User: The target is Polyprenyl synthetase family protein, and the binder is a nanobody. Residues are numbered sequentially along each chain as shown.
Target sequence: MKHIRQLVEQEFTTVNELIIQSLESRIETVNQIGHYIVNSGGKRVRPLVVLLTAKACQAETKDAVQMATIIEFIHTATLLHDDVVDGSELRRGRPTANAVWDNATAVLVGDFIYSRAFQMIASLNNQEATEILAETTNVIAATIITPLENIFYHFTDYHLP
Starting binder sequence: DVQLVESGGGLVQPGGSLRLSCAASGRTSYIIGTGWFRQAPGKAREFVVAILPSGKTFDAVSLEGRFTISRDNAKNTVYLQINSLRPEDTAVYYCASADGGGEFYIEDPDDYNYWGQGTLVTVSS

Predicted complex (target, then binder):
Amino acid sequence: MKHIRQLVEQEFTTVNELIIQSLESRIETVNQIGHYIVNSGGKRVRPLVVLLTAKACQAETKDAVQMATIIEFIHTATLLHDDVVDGSELRRGRPTANAVWDNATAVLVGDFIYSRAFQMIASLNNQEATEILAETTNVIAATIITPLENIFYHFTDYHLP
Amino acid sequence: DVQLVESGGGLVQPGGSLRLSCAASGRTSYIIGTGWFRQAPGKAREFVVAILPSGKTFDAVSLEGRFTISRDNAKNTVYLQINSLRPEDTAVYYCASADGGGEFYIEDPDDYNYWGQGTLVTVSS
């Protein structure tokens, strides 16, 4: 675990720095919310797995760091949206972003994080990677949409017959 | 960068009520949570209640809903209403705020960055 992390320690540090840089905005409130959300990231197991996989596949370090950051952003944005859909106020004792600010803010910040992830996907300049990540993001979006449709159709079904 | 000043403490009889105030000054726009903690003699600092910018509140389950937090944004002041006071509520009550620069577990005093000097509440039996 700590020994495994040492195999990609420099890359992991670069990912953490890139996460903070990529959330920077001219609007101070957006910066505050972005930092709050990524500061709840904990152990960042997903970026670590990406970096180790990239090393095993002998991928370029810049691409590995970018990919690890993209995956963490997609995951973080998905959690933000899930917390709104589920009405969650705490996550392991930490207030969710929608509890600290509100649902609309949490959704918009999640969209901002997705937007940053897509900008980073474009900068990979790798068509195959871009298509895989876009397909992964599409599957995640469809998963979120289905719960929302069920909520709307619950009202509809209740009022039918 | 943020200063917190508590007031309203004092001596009250069991079953009474008390309202504490926490006036904030300085760079308060960065605050993501304000809460009340208390410390009885010889005990660790204990979470009481907190309020978030959204207005959401969290209270310690062990206190059975006797403690209510509210906020007046125009006065930049947070209030703690304490009802049905018991001798066990005798403590120094601290106001604290967090800016979210690190972890923020709402009941953990170590995650709050700014603290007042405290106000003593004594419940005589």
Structures and outcomes alike come from computation here; none has been measured in an experiment. Step one makes two edits to the starting design, I31V in CDR1 and F58M in CDR2. How does the pair fare?

Model: With I31V and F58M together, predicted binding is weaker, so the starting design remains the reference. Its Phe58 packs against the target's Glu89 and Leu90, while its Ile31 only grazes the target's Gln32. The variant has no reliably predicted placement, so its new contacts can't be read. Losing the aromatic ring at 58 may matter, but this step can't separate the two edits.

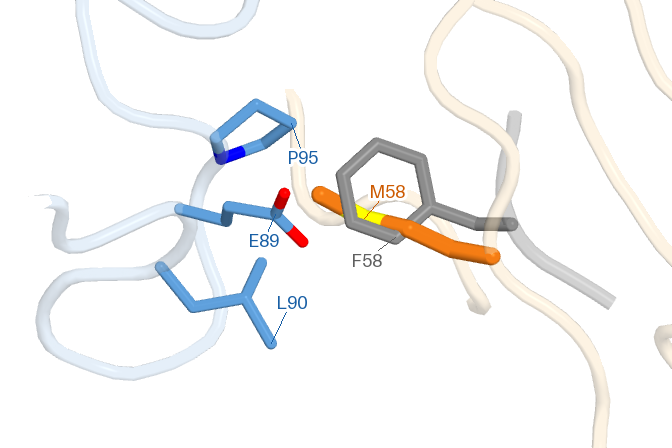
Close-up of F58M, with the old side chain in gray, the new one in orange and the target's Glu89, Leu90 and Pro95 in blue. Dashes in these pictures mark polar contacts in a single prediction; the discussion ignores those that don't recur across predictions.

User: The next step goes to CDR2 and makes one edit, K56G. It removes a long, positively charged side chain. What happens?

Model: K56G is disfavored by the calculation, and the reference stays put. In the reference, Lys56 forms a salt bridge with the target's Glu89 and also packs on Glu89 and Ala99. Glycine has no side chain to do either job, which probably accounts for the drop, although the variant's own pose is too uncertain to inspect.

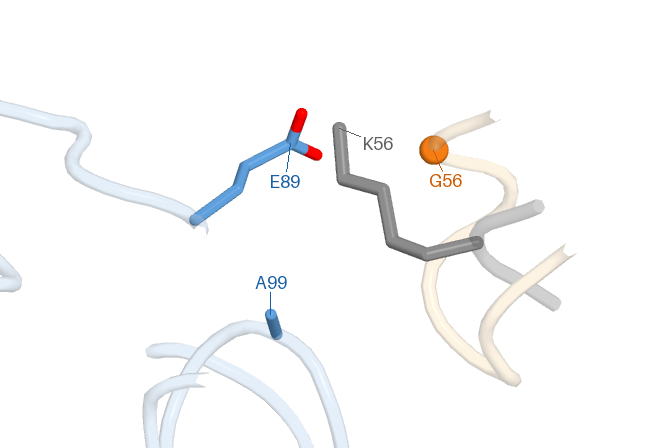
Close-up of K56G beside the target's Glu89 and Ala99.

User: Now Y30F, in CDR1. The ring stays and only the hydroxyl goes. Does that register?

Model: Hardly: Y30F ranks level with the reference, which is kept. Both Tyr30 and Phe30 pack on the target's Glu28, and both make a hydrogen bond to Gln32 through their own backbone. The hydroxyl makes no listed contact in the reference, so its removal plausibly costs little. The model also drops a backbone-to-backbone hydrogen bond between the binder's Ile106 and the target's Gly93, without a visible penalty in rank.

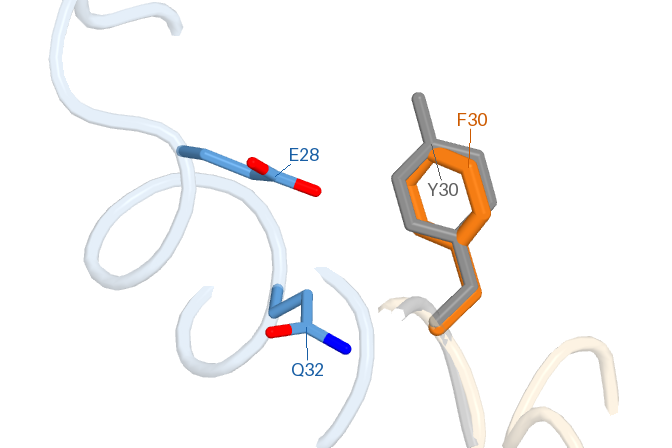
Close-up of Y30F beside the target's Glu28 and Gln32.

User: Step four tries F58M by itself, without the change at position 31. Is the outcome any different?

Model: No, F58M alone is still expected to be a weaker binder than the reference. That makes it a useful control: the Phe58 change is enough to hurt without I31V, whose own effect remains unknown. Phe58 offers a flat aromatic face to Glu89 and Leu90 of the target, and methionine's slimmer, flexible chain may be a poorer substitute. Again, the model settles on no dependable pose for the variant.

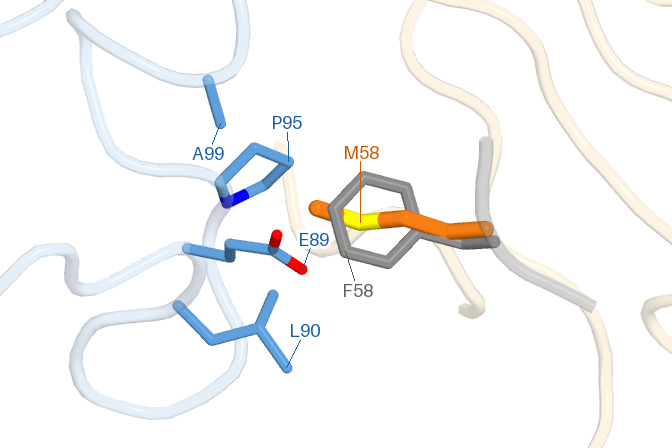
Close-up of F58M beside the target's Glu89, Leu90, Pro95 and Ala99.

User: Next come two edits in different loops: K56S in CDR2 and G102P in CDR3. One shortens a charged side chain, and the other puts a rigid residue where glycine was. How do they do together?

Model: K56S with G102P ranks lower, and the reference is unchanged. Serine is polar but uncharged, so it can't replace the salt bridge from Lys56 to the target's Glu89, a likely part of the loss. Gly102 makes only slight contact with the target's Asn39 and Arg94. Whether proline there adds to the damage can't be told, since the edits came together and the variant's placement is unclear.

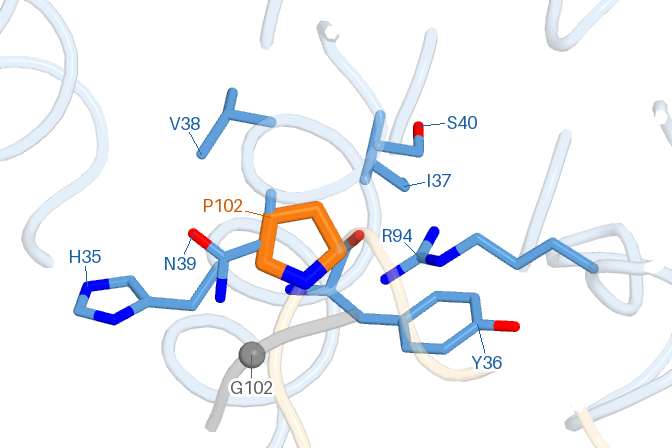
Close-up of G102P, laid onto the earlier design's pose, beside the target's His35, Tyr36, Ile37, Val38, Asn39, Ser40 and Arg94.

User: Another pair: K56N in CDR2 and Y105D in CDR3. Position 105 lies near two target arginines, Arg92 and Arg94. Does an acidic residue there help?

Model: Not in this combination: K56N plus Y105D is predicted to bind more weakly than the reference. Asparagine, like serine, lacks the charge that lets Lys56 pair with the target's Glu89. Tyr105 packs on Arg92, Gly93 and Arg94 in the reference, but the variant gives no trustworthy view of what Asp105 does instead. The share belonging to each edit stays open.

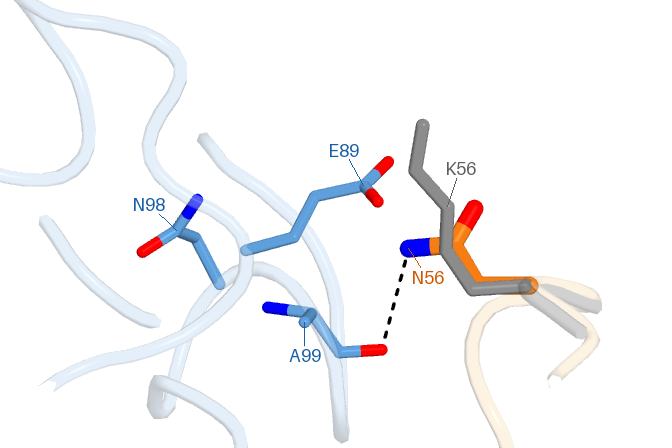
Close-up of K56N beside the target's Glu89, Asn98 and Ala99.

User: This step edits two neighbours in CDR3, F104D and Y105W. An aromatic residue becomes acidic while the one beside it becomes a larger aromatic. Where does that land?

Model: F104D and Y105W together come out about even with the reference, so nothing is carried forward. Phe104 packs on the target's Tyr36 and Pro95; Asp104 packs on Gly93 instead. Trp105 takes up contacts with Tyr36 and Pro95, keeps Arg94, and adds a hydrogen bond to Tyr36. One large aromatic may be covering for the other. Contacts near CDR1 also shift, so the balance can't be assigned to either edit.

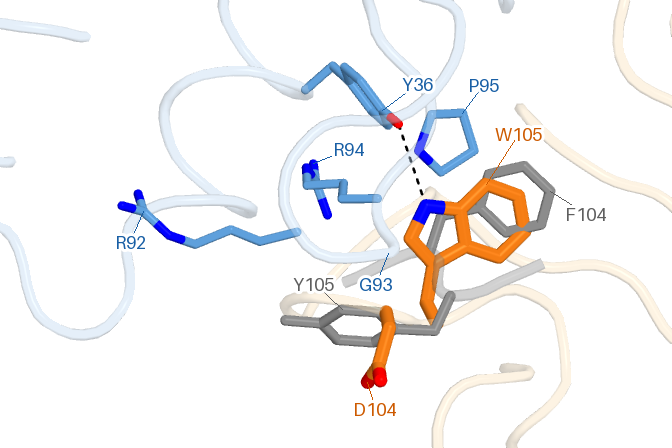
Close-up of Y105W and F104D beside the target's Tyr36, Arg92, Gly93, Arg94 and Pro95.

User: Still in CDR3, what does I106W do? It trades a medium-sized greasy side chain for a much bulkier one.

Model: The calculation disfavors I106W, and the reference holds. Ile106 packs on the target's Pro95 and shares a backbone-to-backbone hydrogen bond with Gly93. Tryptophan is also hydrophobic, so size is the more likely problem, but with no firm pose for the variant that remains a guess.

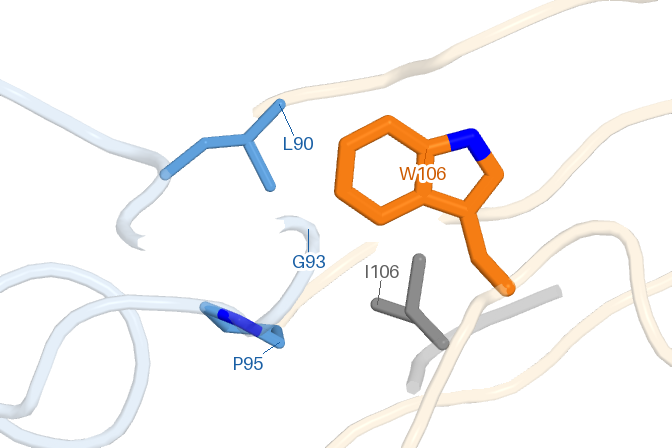
Close-up of I106W beside the target's Leu90, Gly93 and Pro95.

User: Now two prolines enter CDR3 at once, G100P and E103P. What do they do?

Model: G100P with E103P ranks higher, and this double variant becomes the new reference. Gly100 had only a backbone hydrogen bond to the target's Asn39. Pro100 keeps it and also packs on Gln32, His35 and Tyr36. Glu103 barely met the target, whereas Pro103 makes a backbone hydrogen bond to Arg94. The extra nonpolar surface at 100 is a plausible source of the gain, but the two edits aren't separated.

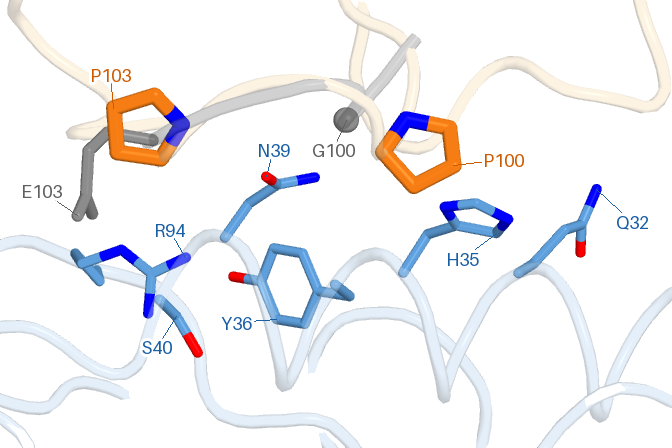
Close-up of G100P and E103P beside the target's Gln32, His35, Tyr36, Asn39, Ser40 and Arg94.

User: With both prolines in place, the next edit is G102Y, between them in sequence. Is there room for a large aromatic side chain?

Model: Seemingly not in this reference: G102Y is predicted to be a far weaker binder, and it is dropped. Gly102 sits close to the target's Asn39 and Arg94 but touches them only lightly. Tyrosine's bulk may not fit there, though the model offers no clear pose to confirm it.

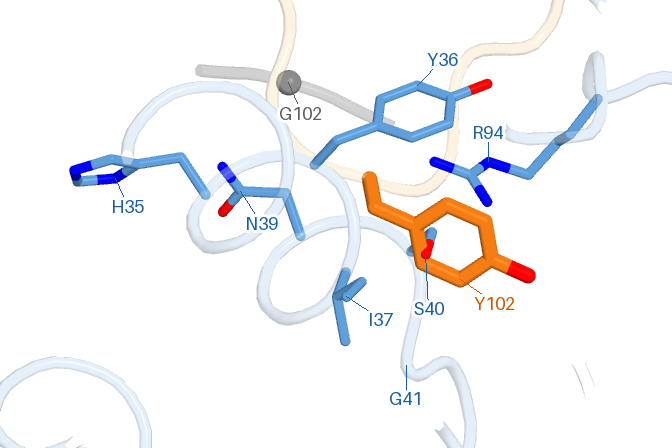
Close-up of G102Y, laid onto the earlier design's pose, beside the target's His35, Tyr36, Ile37, Asn39, Ser40, Gly41 and Arg94.

User: What about P100T, which changes one of the new prolines to a small polar residue?

Model: P100T is expected to bind less well, so Pro100 stays. Thr100 still packs on the target's Gln32 and Tyr36 and keeps the backbone hydrogen bond to Asn39, but it loses the packing on His35. The neighbouring Gly101 also loses its backbone hydrogen bond to Asn39. The lower rank fits this thinner set of contacts.

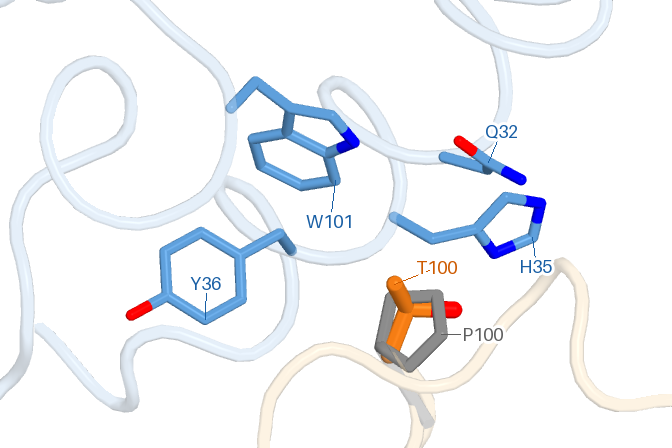
Close-up of P100T beside the target's Gln32, His35, Tyr36 and Trp101.

User: And P100W at the same position, going large and aromatic instead?

Model: P100W also ranks below the reference. Trp100 packs on Gln32 and His35 but gives up Tyr36 and the backbone hydrogen bond to Asn39. Backbone hydrogen bonds from the binder's Ser29 to Gln32 and Ser54 to Val100 disappear too, while Tyr105 gains one to the backbone of Ser40. A bigger side chain does not bring more contact here, perhaps because its bulk disturbs the fit.

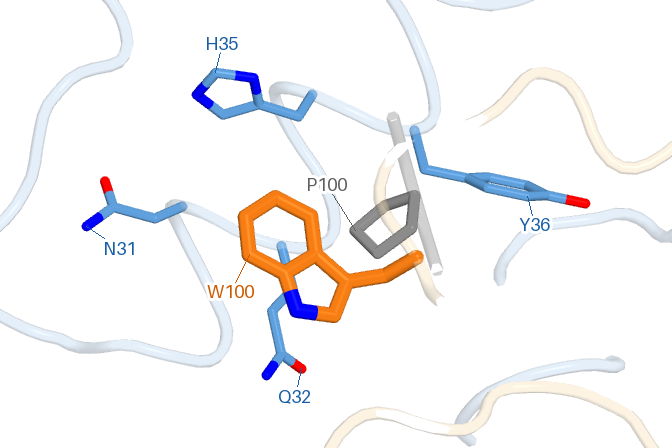
Close-up of P100W beside the target's Asn31, Gln32, His35 and Tyr36.

User: Back to CDR1 for S29L, a small polar residue replaced by a greasy one. How does it fare?

Model: Much worse: S29L falls far below the reference in predicted binding. Ser29 hydrogen-bonds to the target's Glu28 and, through its backbone, to Gln32. Leucine's side chain can't hydrogen-bond, so the link to Glu28 has no replacement, a likely contributor. The variant's pose is too uncertain to show what else changes.

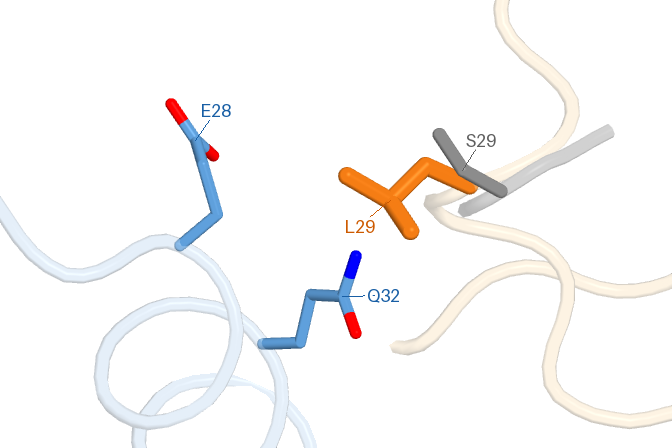
Close-up of S29L beside the target's Glu28 and Gln32.

User: Next is Y105R in CDR3. It puts a positive charge near the target's Arg92 and Arg94. What does the model say?

Model: Y105R is favored by the calculation and becomes the reference. That isn't obvious from charge, since like charges repel. Tyr105 packed on Gly93 and Arg94, and Arg105 keeps only Gly93. The binder's Gly102 does gain a backbone hydrogen bond to Arg94, but the contacts don't fully explain the improvement.

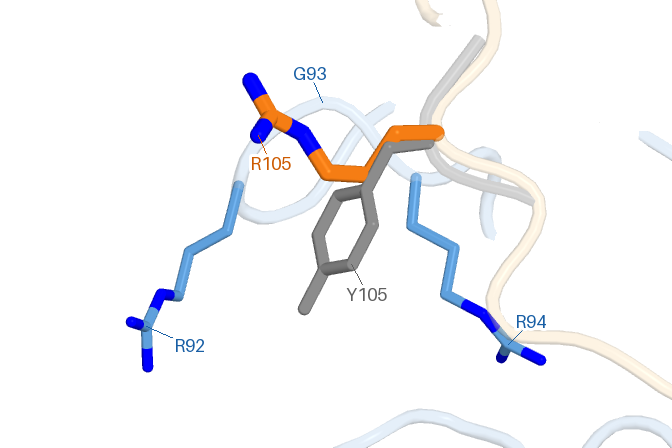
Close-up of Y105R beside the target's Arg92, Gly93 and Arg94.

User: Two edits now, Y30G in CDR1 and P53L in CDR2. One strips away a side chain, and the other swaps a rigid residue for a flexible hydrophobic one. What is the result?

Model: Y30G and P53L together are expected to make a stronger binder, and the pair is carried forward as the reference. Tyr30 had packed on Glu28 and Gln32 and hydrogen-bonded to Gln32 and His35; Gly30 merely brushes Gln32. Pro53 packed on Val100, and Leu53 reaches both Val100 and Trp101. The added hydrophobic contact from leucine may outweigh what is lost at 30, but neither edit was tried alone.

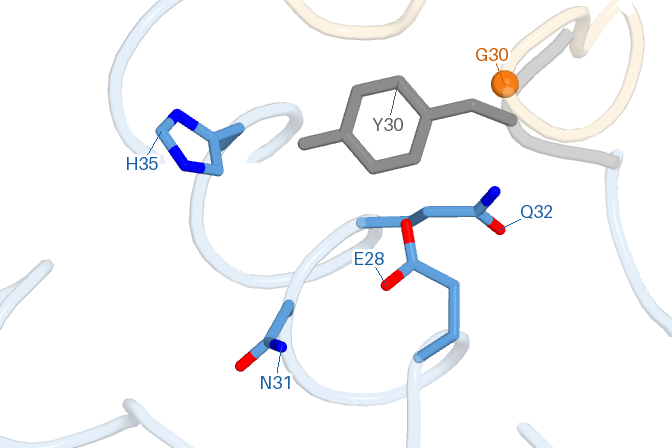
Close-up of Y30G beside the target's Glu28, Asn31, Gln32 and His35.

User: G102Y comes back, this time on the updated reference. Does the changed background matter?

Model: It seems to: G102Y now ranks about level with the reference, though it isn't adopted. Tyr102 touches Asn39 and Arg94 as lightly as Gly102 does, while the nearby Pro103 gains packing on Ser40 and Gly41. Positions 30, 53 and 105 have all changed since the earlier attempt, and the contacts don't show which of them makes tyrosine tolerable.

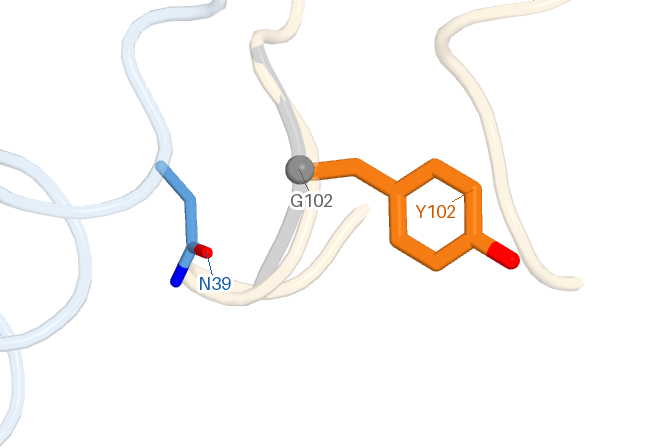
Close-up of G102Y beside the target's Asn39.

User: What about R105K with I106N? The first keeps the positive charge, and the second makes a hydrophobic position polar.

Model: R105K plus I106N ranks lower, leaving the reference as it was. Lys105 packs on Gly93 and Arg94, so contact at 105 isn't lost. Asn106 still packs on Pro95 but lacks the backbone-to-backbone hydrogen bond with Gly93, and Pro100 loses its packing on His35 and its bond to Asn39. A polar side chain may suit the spot beside Pro95 poorly, but the two edits can't be judged apart.

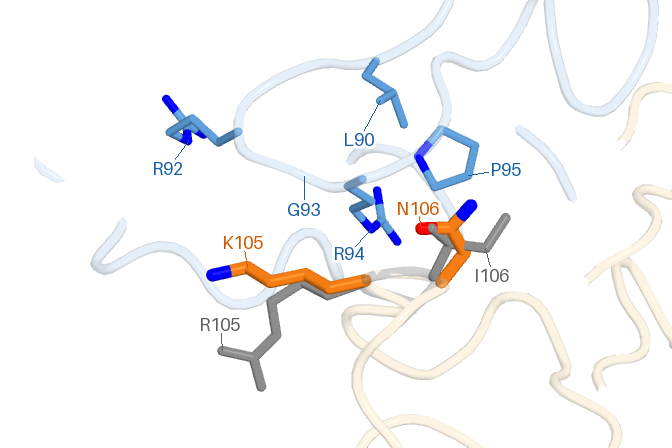
Close-up of I106N and R105K beside the target's Leu90, Arg92, Gly93, Arg94 and Pro95.

User: So which design is the overall best?

Model: It is the reference carrying G100P, E103P, Y105R, Y30G and P53L. It ranks far above the starting design, and the model has moderate confidence in its interface.
Final binder sequence: DVQLVESGGGLVQPGGSLRLSCAASGRTSGIIGTGWFRQAPGKAREFVVAILLSGKTFDAVSLEGRFTISRDNAKNTVYLQINSLRPEDTAVYYCASADPGGPFRIEDPDDYNYWGQGTLVTVSS

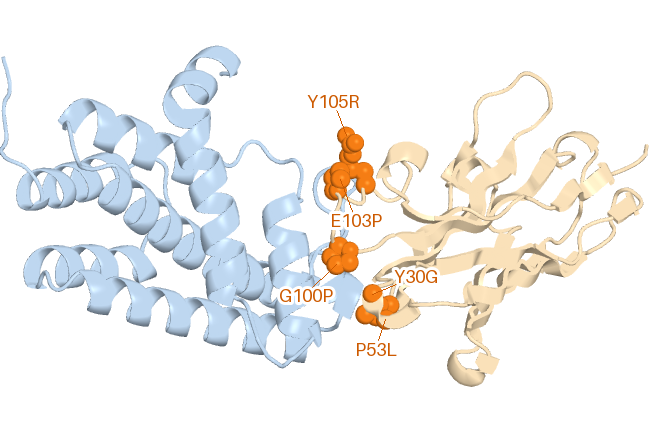
The whole final complex, with the target in pale blue, the binder in pale orange and the side chains that differ from the start as orange spheres.

User: What, then, does this target want from a binder?

Model: The predictions favor a positive charge at 56 to pair with the target's Glu89: glycine fails alone, and serine and asparagine fail in pairs. They favor an aromatic ring at 58, where methionine falls short, and a small polar residue at 29, where leucine does badly. In CDR3, proline at 100 beats both threonine and tryptophan, so compact and nonpolar looks best beside Gln32, His35 and Tyr36. Isoleucine suits 106, next to Pro95; tryptophan is worse there, and asparagine is worse in a pair.

Other lessons are looser. Arginine beats tyrosine at 105 for reasons the contacts leave unclear. Leucine at 53 arrived with glycine at 30, and proline at 103 with proline at 100, so their separate worth is unknown. Glycine is the safer choice at 102, since tyrosine's effect depends on the background. Ile32, Leu52 and Ser54 also line the modelled interface, against Tyr36 and the stretch from Pro95 to Trp101, but were never varied. What to avoid, on these predictions, is losing the charge at 56, putting a greasy side chain at 29, or forcing bulk into 100 or 106.